Substitutions in a nanobody designed against a fungal thioredoxin domain

The target was a thioredoxin domain-containing protein from Dikarya, possibly one domain of it: MPIRTLETPDIATLTSAPEEYLIFYSSVVDGKMWCPDCRDVEGRVNAAFAGAKQPSALIVFVGDRPTWKSPDNKYRKAPFNIRGVPTLLKLKDGKEVGRLVEGEILSSKLDELISGQ

The starting binder was a 124-residue nanobody: EVQLVESGGGVVQPGGSLRLSCAASGFISSAFDMYWYRQAAGIERELIASIDLDGSTDYADSVKGRFTISRDNSENTMYLQMNSLRAEDTGLYYCVKGRFGFIPPEPDDEFAHWGQGTLVTVSS

A model of the two together, with the target as the first chain:
């Protein structure tokens, strides 16, 4: 089953989302996510979350590179304080309890985070 | 392997000038956002200048008008020209390679590649 995705959603949408995980990706430009690091983690993320028995996750596309690099980008501010893509957040009761960035998503840290370690 | 080697630091009188160099290897520096940070003793690292991959520059208010960041793509080297130096400019100066999808690192961010630093001392 594909993971639910939203393009540049409002912060209120994200804070009320029922998913246990938020995954911030670069948006698709010219047929592919503009950040190669997001493309590198896509397979691992799909393996971890794309299934009926997997933990729930929401993919958030943050905009094209100029929109993302703007100092006014809403995802860079509270409550999420995203500093780069890809970033994976674990939420519990709507509150961040874990964060992995870039290559950490490919590592055993993702397995540890999912298991509650 | 990504490496960043800063050079050009030294002792200079107030009002003087220095040019710092950051020699990059293991990547093409013009394809990335690059930064200069500085750290005075007992203080967190401060972002002072940035140059993005399209050549646009930005500066901290404390150095704007006195410092200029630049790149020489043929030498894979970034520079910081520091003019009108003041005692408060004393510190260890680091060049930093940005990550393609990331904003400038916070002082405690371990995800960026940092050089070893070059010391600038401004004293009379």
């Amino acid at each position: 089953m594909p993971i639910r995705t939203l393009e540049t959603p409002d912060i209120a949408t994200l804070t009320s989302a029922p998913e246990e995980y938020l995954i911030f990706y670069s948006s698709v430009v010219d047929g592919k996510m503009w950040c190669p690091d997001c493309r590198d983690v896509e397979g691992r993320v799909n393996a971890a979350f794309a299934g009926a028995k997997q933990p729930s996750a929401l993919i958030v596309f943050v905009g094209d590179r100029p929109t993302w690099k703007s100092p006014d980008n809403k995802y860079r501010k509270a409550p999420f304080n995203i500093r780069g893509v890809p970033t994976l957040l674990k939420l519990k009761d709507g509150k961040e309890v874990g964060r992995l960035v870039e290559g950490e998503i490919l590592s055993s840290k993702l397995d540890e985070l999912i298991s509650g370690q | 392997e990504v490496q960043l080697v800063e050079s050009g630091g030294g002792v200079v009188q107030p009002g003087g000038s220095l040019r710092l160099s950051c020699a990059a290897s293991g990547f093409i520096s013009s394809a990335f956002d690059m930064y200069w940070y500085r750290q005075a003793a007992g203080i967190e690292r401060e972002l002072i200048a940035s140059i993005d991959l399209d050549g646009s520059t930005d500066y901290a208010d404390s150095v704007k008008g006195r410092f200029t960041i630049s790149r020489d793509n043929s030498e894979n080297t970034m520079y910081l020209q520091m003019n009108s130096l003041r005692a408060e400019d004393t510190g260890l100066y680091y060049c930093v390679k940005g990550r393609f999808g990331f904003i400038p690192p916070e002082p405690d961010d371990e995800f960026a590649h940092w050089g070893q630093g070059t010391l600038v001392t401004v004293s009379s």

The site included the target's loop residues W34 and C35 with neighbouring P36, helical residues R65, W68, K69 and R76, the R83 to V85 loop, and V101 and E102. The nanobody engaged it mainly through residues 99 to 103 of CDR3, its third binding loop, with support from CDR1 and CDR2. Numbering runs sequentially along each chain and follows no antibody scheme, and all substitutions were in the binder. Every structure and outcome here was predicted by a model, with no binding measured.

The first mutant, F100L, ranked lower than the starting design. The phenylalanine had rested against target W34, C35, P36 and R65, with a backbone hydrogen bond to R65. With leucine, the binder could not be placed reliably, perhaps because a branched side chain was a poor replacement for the ring. F100 was retained.

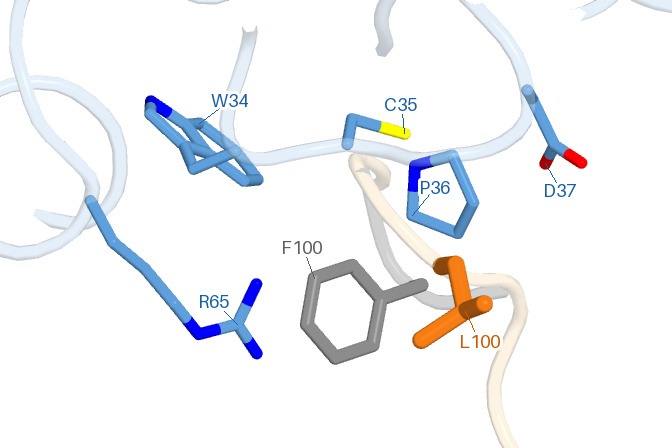
F100L beside target W34, C35, P36 and R65, with the old side chain gray, the new one orange and target residues blue. Only one of the repeated predictions is pictured each time, with dashes for its possible hydrogen bonds; some don't hold up in repeat predictions, and the text doesn't count them.

F100P with F102Y was predicted to be beneficial, giving a new best design so far. Proline kept only the contact with target P36. Tyrosine preserved the backbone hydrogen bond to target K69 and the packing against R83, G84 and E102, but lost V101. Fewer contacts do not explain a gain. Proline may have stiffened the loop favorably, although neither substitution was tested alone.

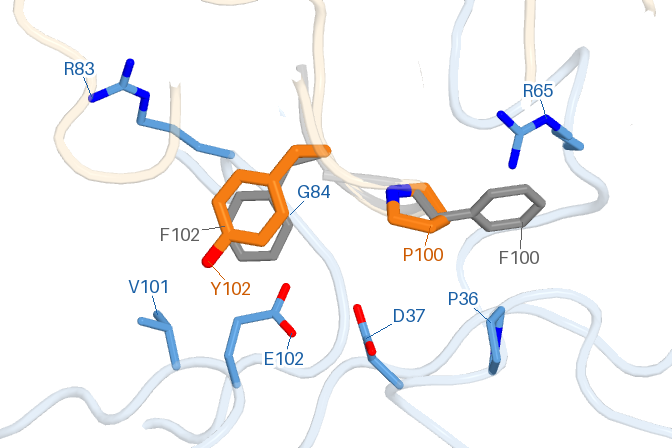
F100P and F102Y with target P36, R65, R83, G84, V101 and E102.

A31R together with I103L ranked higher again, and both were carried forward. In CDR1, alanine had made no lasting contact, whereas arginine lay against target P36 and formed salt bridges with D37 and D40. Leucine kept target R76 but exchanged W68 and R83 for K69 and P71, and binder D109 lost its salt bridge to R83. Pairing a positive charge with the acidic patch plausibly contributed.

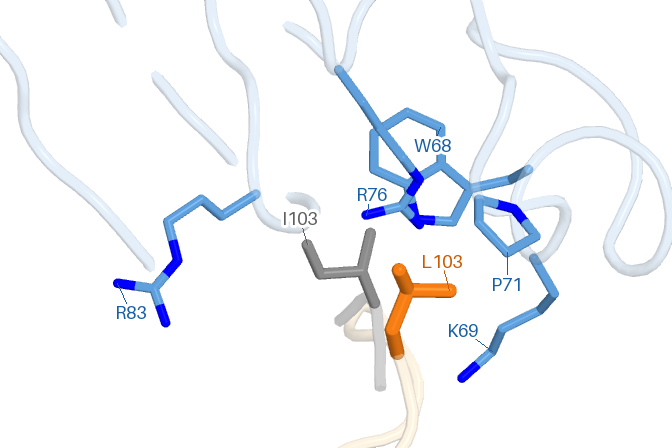
I103L among target W68, K69, P71, R76 and R83.

R31I was expected to hurt badly, and arginine stayed. Isoleucine made no stable contact, giving up target P36 and both salt bridges. CDR3 shifted too: binder R99 picked up target D37, while P100 left target P36 and L103 left K69 and P71. This suggested that the long, charged arginine helped anchor the whole binder.

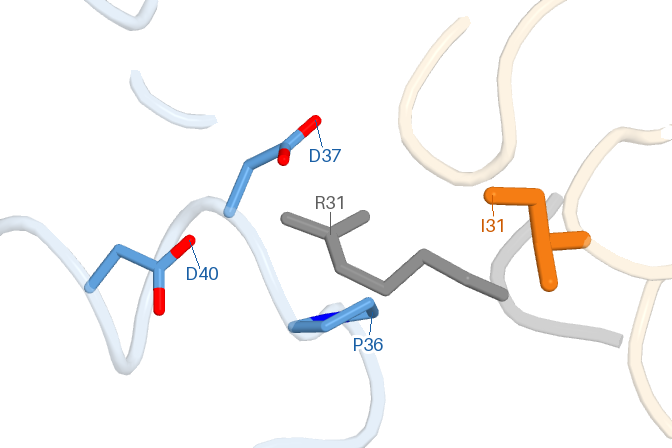
R31I next to target P36, D37 and D40.

The double mutant G101I and L103Q ranked far lower and was discarded. Glycine had made backbone hydrogen bonds with target W68 and V85, and leucine had touched K69, P71 and R76. The mutant had no dependable binding geometry. Crowding at 101 or lost nonpolar packing at 103 could each have been responsible.

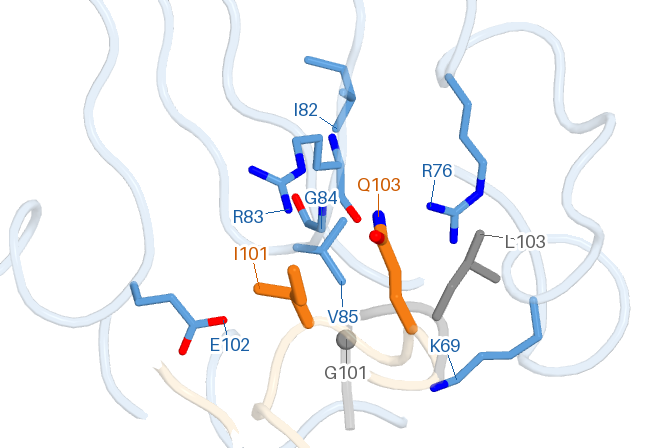
G101I and L103Q laid onto the earlier design's pose, near target K69, R76, R83 and V85.

In CDR2, L53Q was expected to help and joined the best design so far. Leucine had leaned on target P36 and R65. Glutamine kept P36 and added a hydrogen bond to the backbone of target W34. Its neutral amide apparently supplied a polar contact while the side chain still packed.

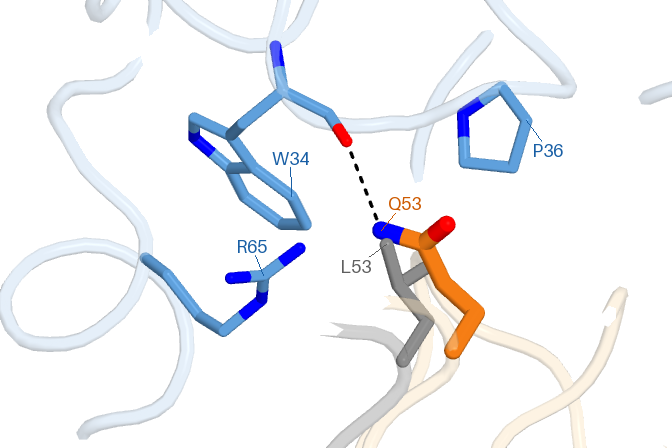
L53Q beside target W34, P36 and R65.

At the same position, Q53D was predicted to be strongly deleterious, so glutamine remained. Aspartate traded target W34 and P36 for a salt bridge with R65, but binder D52 lost its own bridge to that arginine. Binder Y102 and L103 also lost their contacts with target K69, and L103 moved onto R83. The new charge seemed to displace an existing pairing at the cost of useful packing.

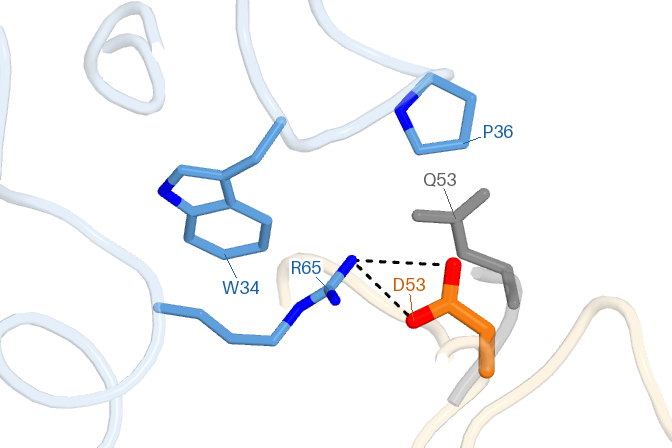
Q53D with target W34, P36 and R65.

G101S ranked far below the best design so far and was dropped. Where glycine had hydrogen-bonded to target W68 and V85, serine left the model unable to settle on a complex. Since even this small side chain was poorly tolerated, the position probably required either a very close backbone approach or a conformation that glycine adopts most easily.

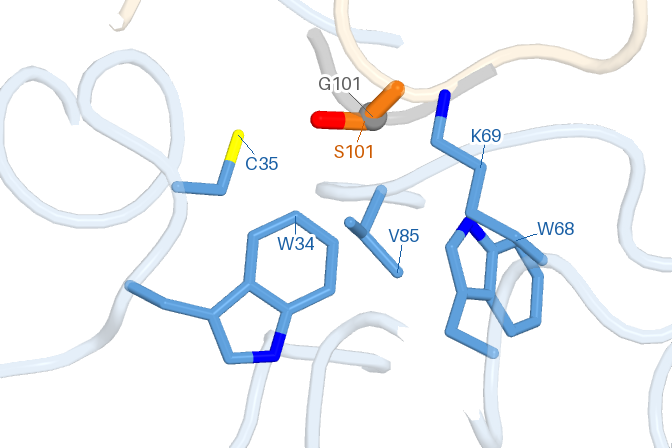
G101S among target W34, C35, W68, K69 and V85.

Combining D52E with R99L was predicted to be beneficial, and both were kept. The longer glutamate maintained the salt bridge to target R65, while leucine replaced a salt bridge to target E102 with packing against it. Binder Q53 switched its hydrogen bond from target W34 to R65, binder D54 came against R65, and D109 regained its bridge to target R83. The gain may have come from this wider rearrangement, and could not be assigned to either substitution.

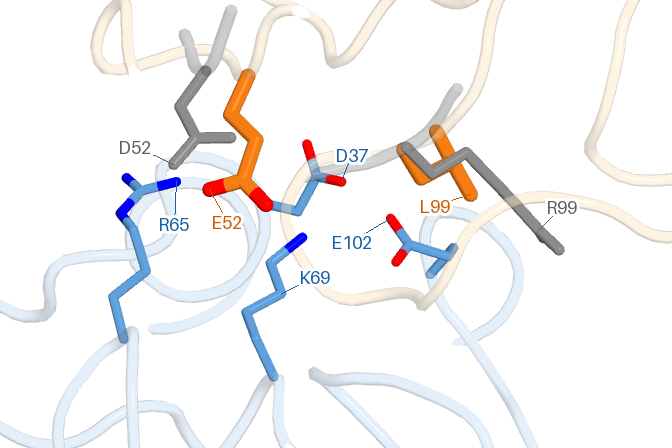
D52E and R99L with target D37, R65, K69 and E102.

L103Y was expected to hurt considerably and was not adopted. Tyrosine still touched target K69 and made a backbone hydrogen bond to R76, but lost leucine's packing against P71 and R76. New salt bridges formed elsewhere, yet binder R31 lost target P36 and D37, and binder Q53 also left P36. The larger ring may have tilted the binder away from that patch.

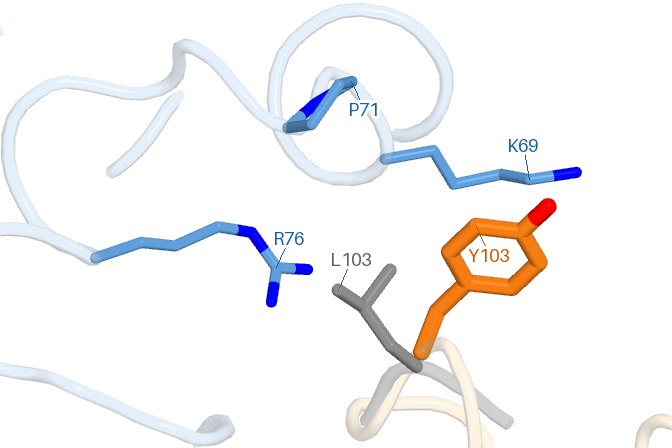
L103Y beside target K69, P71 and R76.

P100E ranked far lower, leaving proline in place. By this stage the proline lay against target P36 and made a backbone hydrogen bond to K69. Glutamate yielded no trustworthy pose. It would have both loosened the backbone and put a negative charge near target D37, either of which might explain the result.

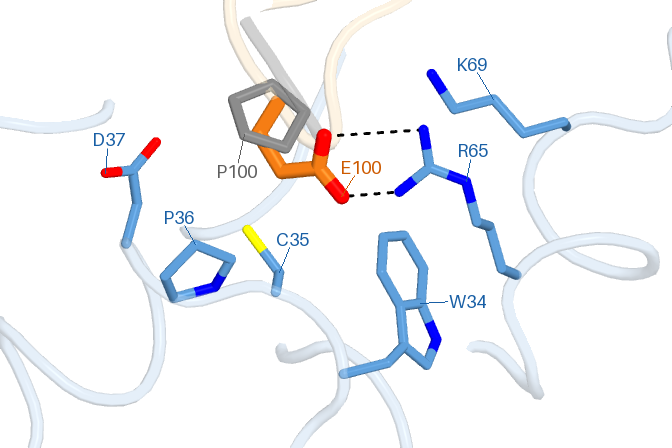
P100E near target C35, P36, D37, R65 and K69.

P100V was predicted to be highly deleterious and was also set aside. Valine retained the backbone hydrogen bond to target K69 but lost P36, and binder R31 lost target P36, D37 and D40. Because valine is uncharged and close to proline in size, the result pointed to proline's ring shape or backbone restraint as the useful feature.

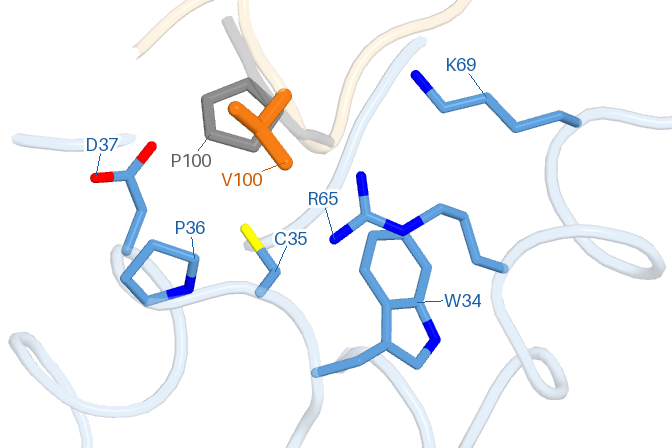
P100V near target C35, P36, D37, R65 and K69.

The Q53I mutant ranked higher and became the best design so far. Isoleucine kept target P36 and replaced glutamine's hydrogen bond to R65 with packing, while binder P100 gained contact with target C35. Leucine had touched the same two residues yet ranked below glutamine, so hydrophobicity alone was not the explanation. Isoleucine's different branching, or the intervening substitutions at 52 and 99, may have mattered.

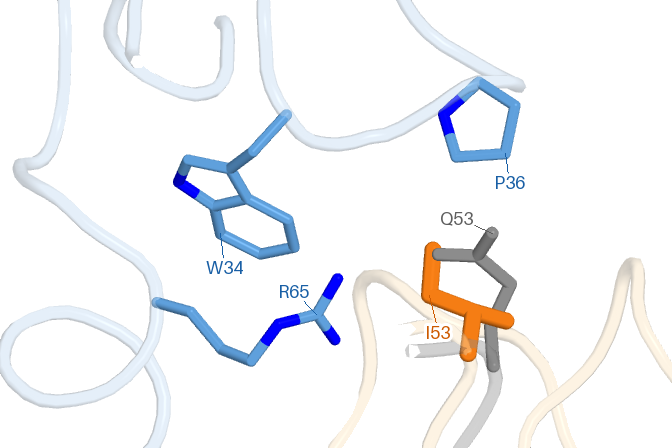
Q53I beside target W34, P36 and R65.

D33Y in CDR1 was expected to hurt severely, and aspartate was retained. It had formed a salt bridge with target K69, and with tyrosine the binder's placement became uncertain. Removing the charge and adding a bulky ring were both plausible causes.

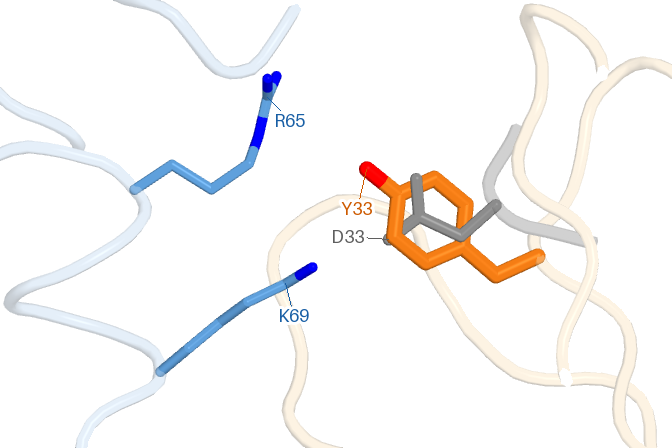
D33Y next to target R65 and K69.

Y102N ranked far lower and was rejected. Tyrosine had spanned target R83, G84 and E102 while its backbone hydrogen-bonded to K69. Asparagine gave no reliable complex. Both phenylalanine and tyrosine had covered this surface, suggesting that it needed a broad ring that a short amide could not replace.

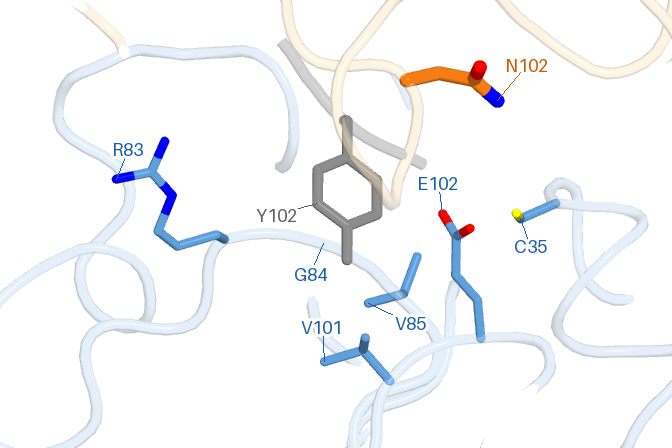
Y102N among target R83, G84, V85, V101 and E102.

The best design overall carried A31R, D52E, L53I, R99L, F100P, F102Y and I103L. It ranked far higher than the start, and its interface was predicted with confidence.

Its sequence was: EVQLVESGGGVVQPGGSLRLSCAASGFISSRFDMYWYRQAAGIERELIASIEIDGSTDYADSVKGRFTISRDNSENTMYLQMNSLRAEDTGLYYCVKGLPGYLPPEPDDEFAHWGQGTLVTVSS

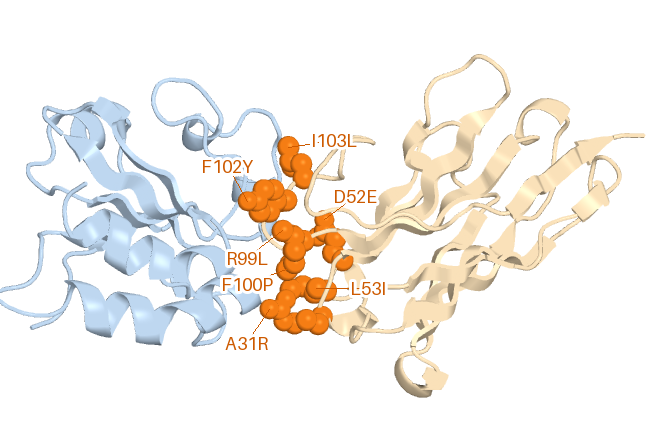
The whole final complex, with the target pale blue, the binder pale orange and side chains that differ from the start as orange spheres.

Against this target, the predictions favored a closely fitted CDR3 core: proline at 100 against target C35, P36 and D37, glycine at 101 for backbone bonds to W68 and V85, an aromatic ring at 102 over R83, G84 and E102, and a medium aliphatic residue at 103 against K69, P71 and R76. Alongside these, binder L99 and F111 covered target E102, and D109 paired with target R83.

Around that core, they favored complementary charges: arginine at 31 for target D37 and D40, aspartate at 33 for target K69, and acidic residues at 52 and 54 for target R65. Between those two acids, position 53 did best with an uncharged side chain that reached target P36, particularly isoleucine. The predictions argued against adding a side chain at 101, putting leucine, valine or glutamate at 100, shrinking 102 to a small polar residue, placing tyrosine at 33 or 103, exchanging the arginine at 31 for a nonpolar residue, or adding another acid at 53.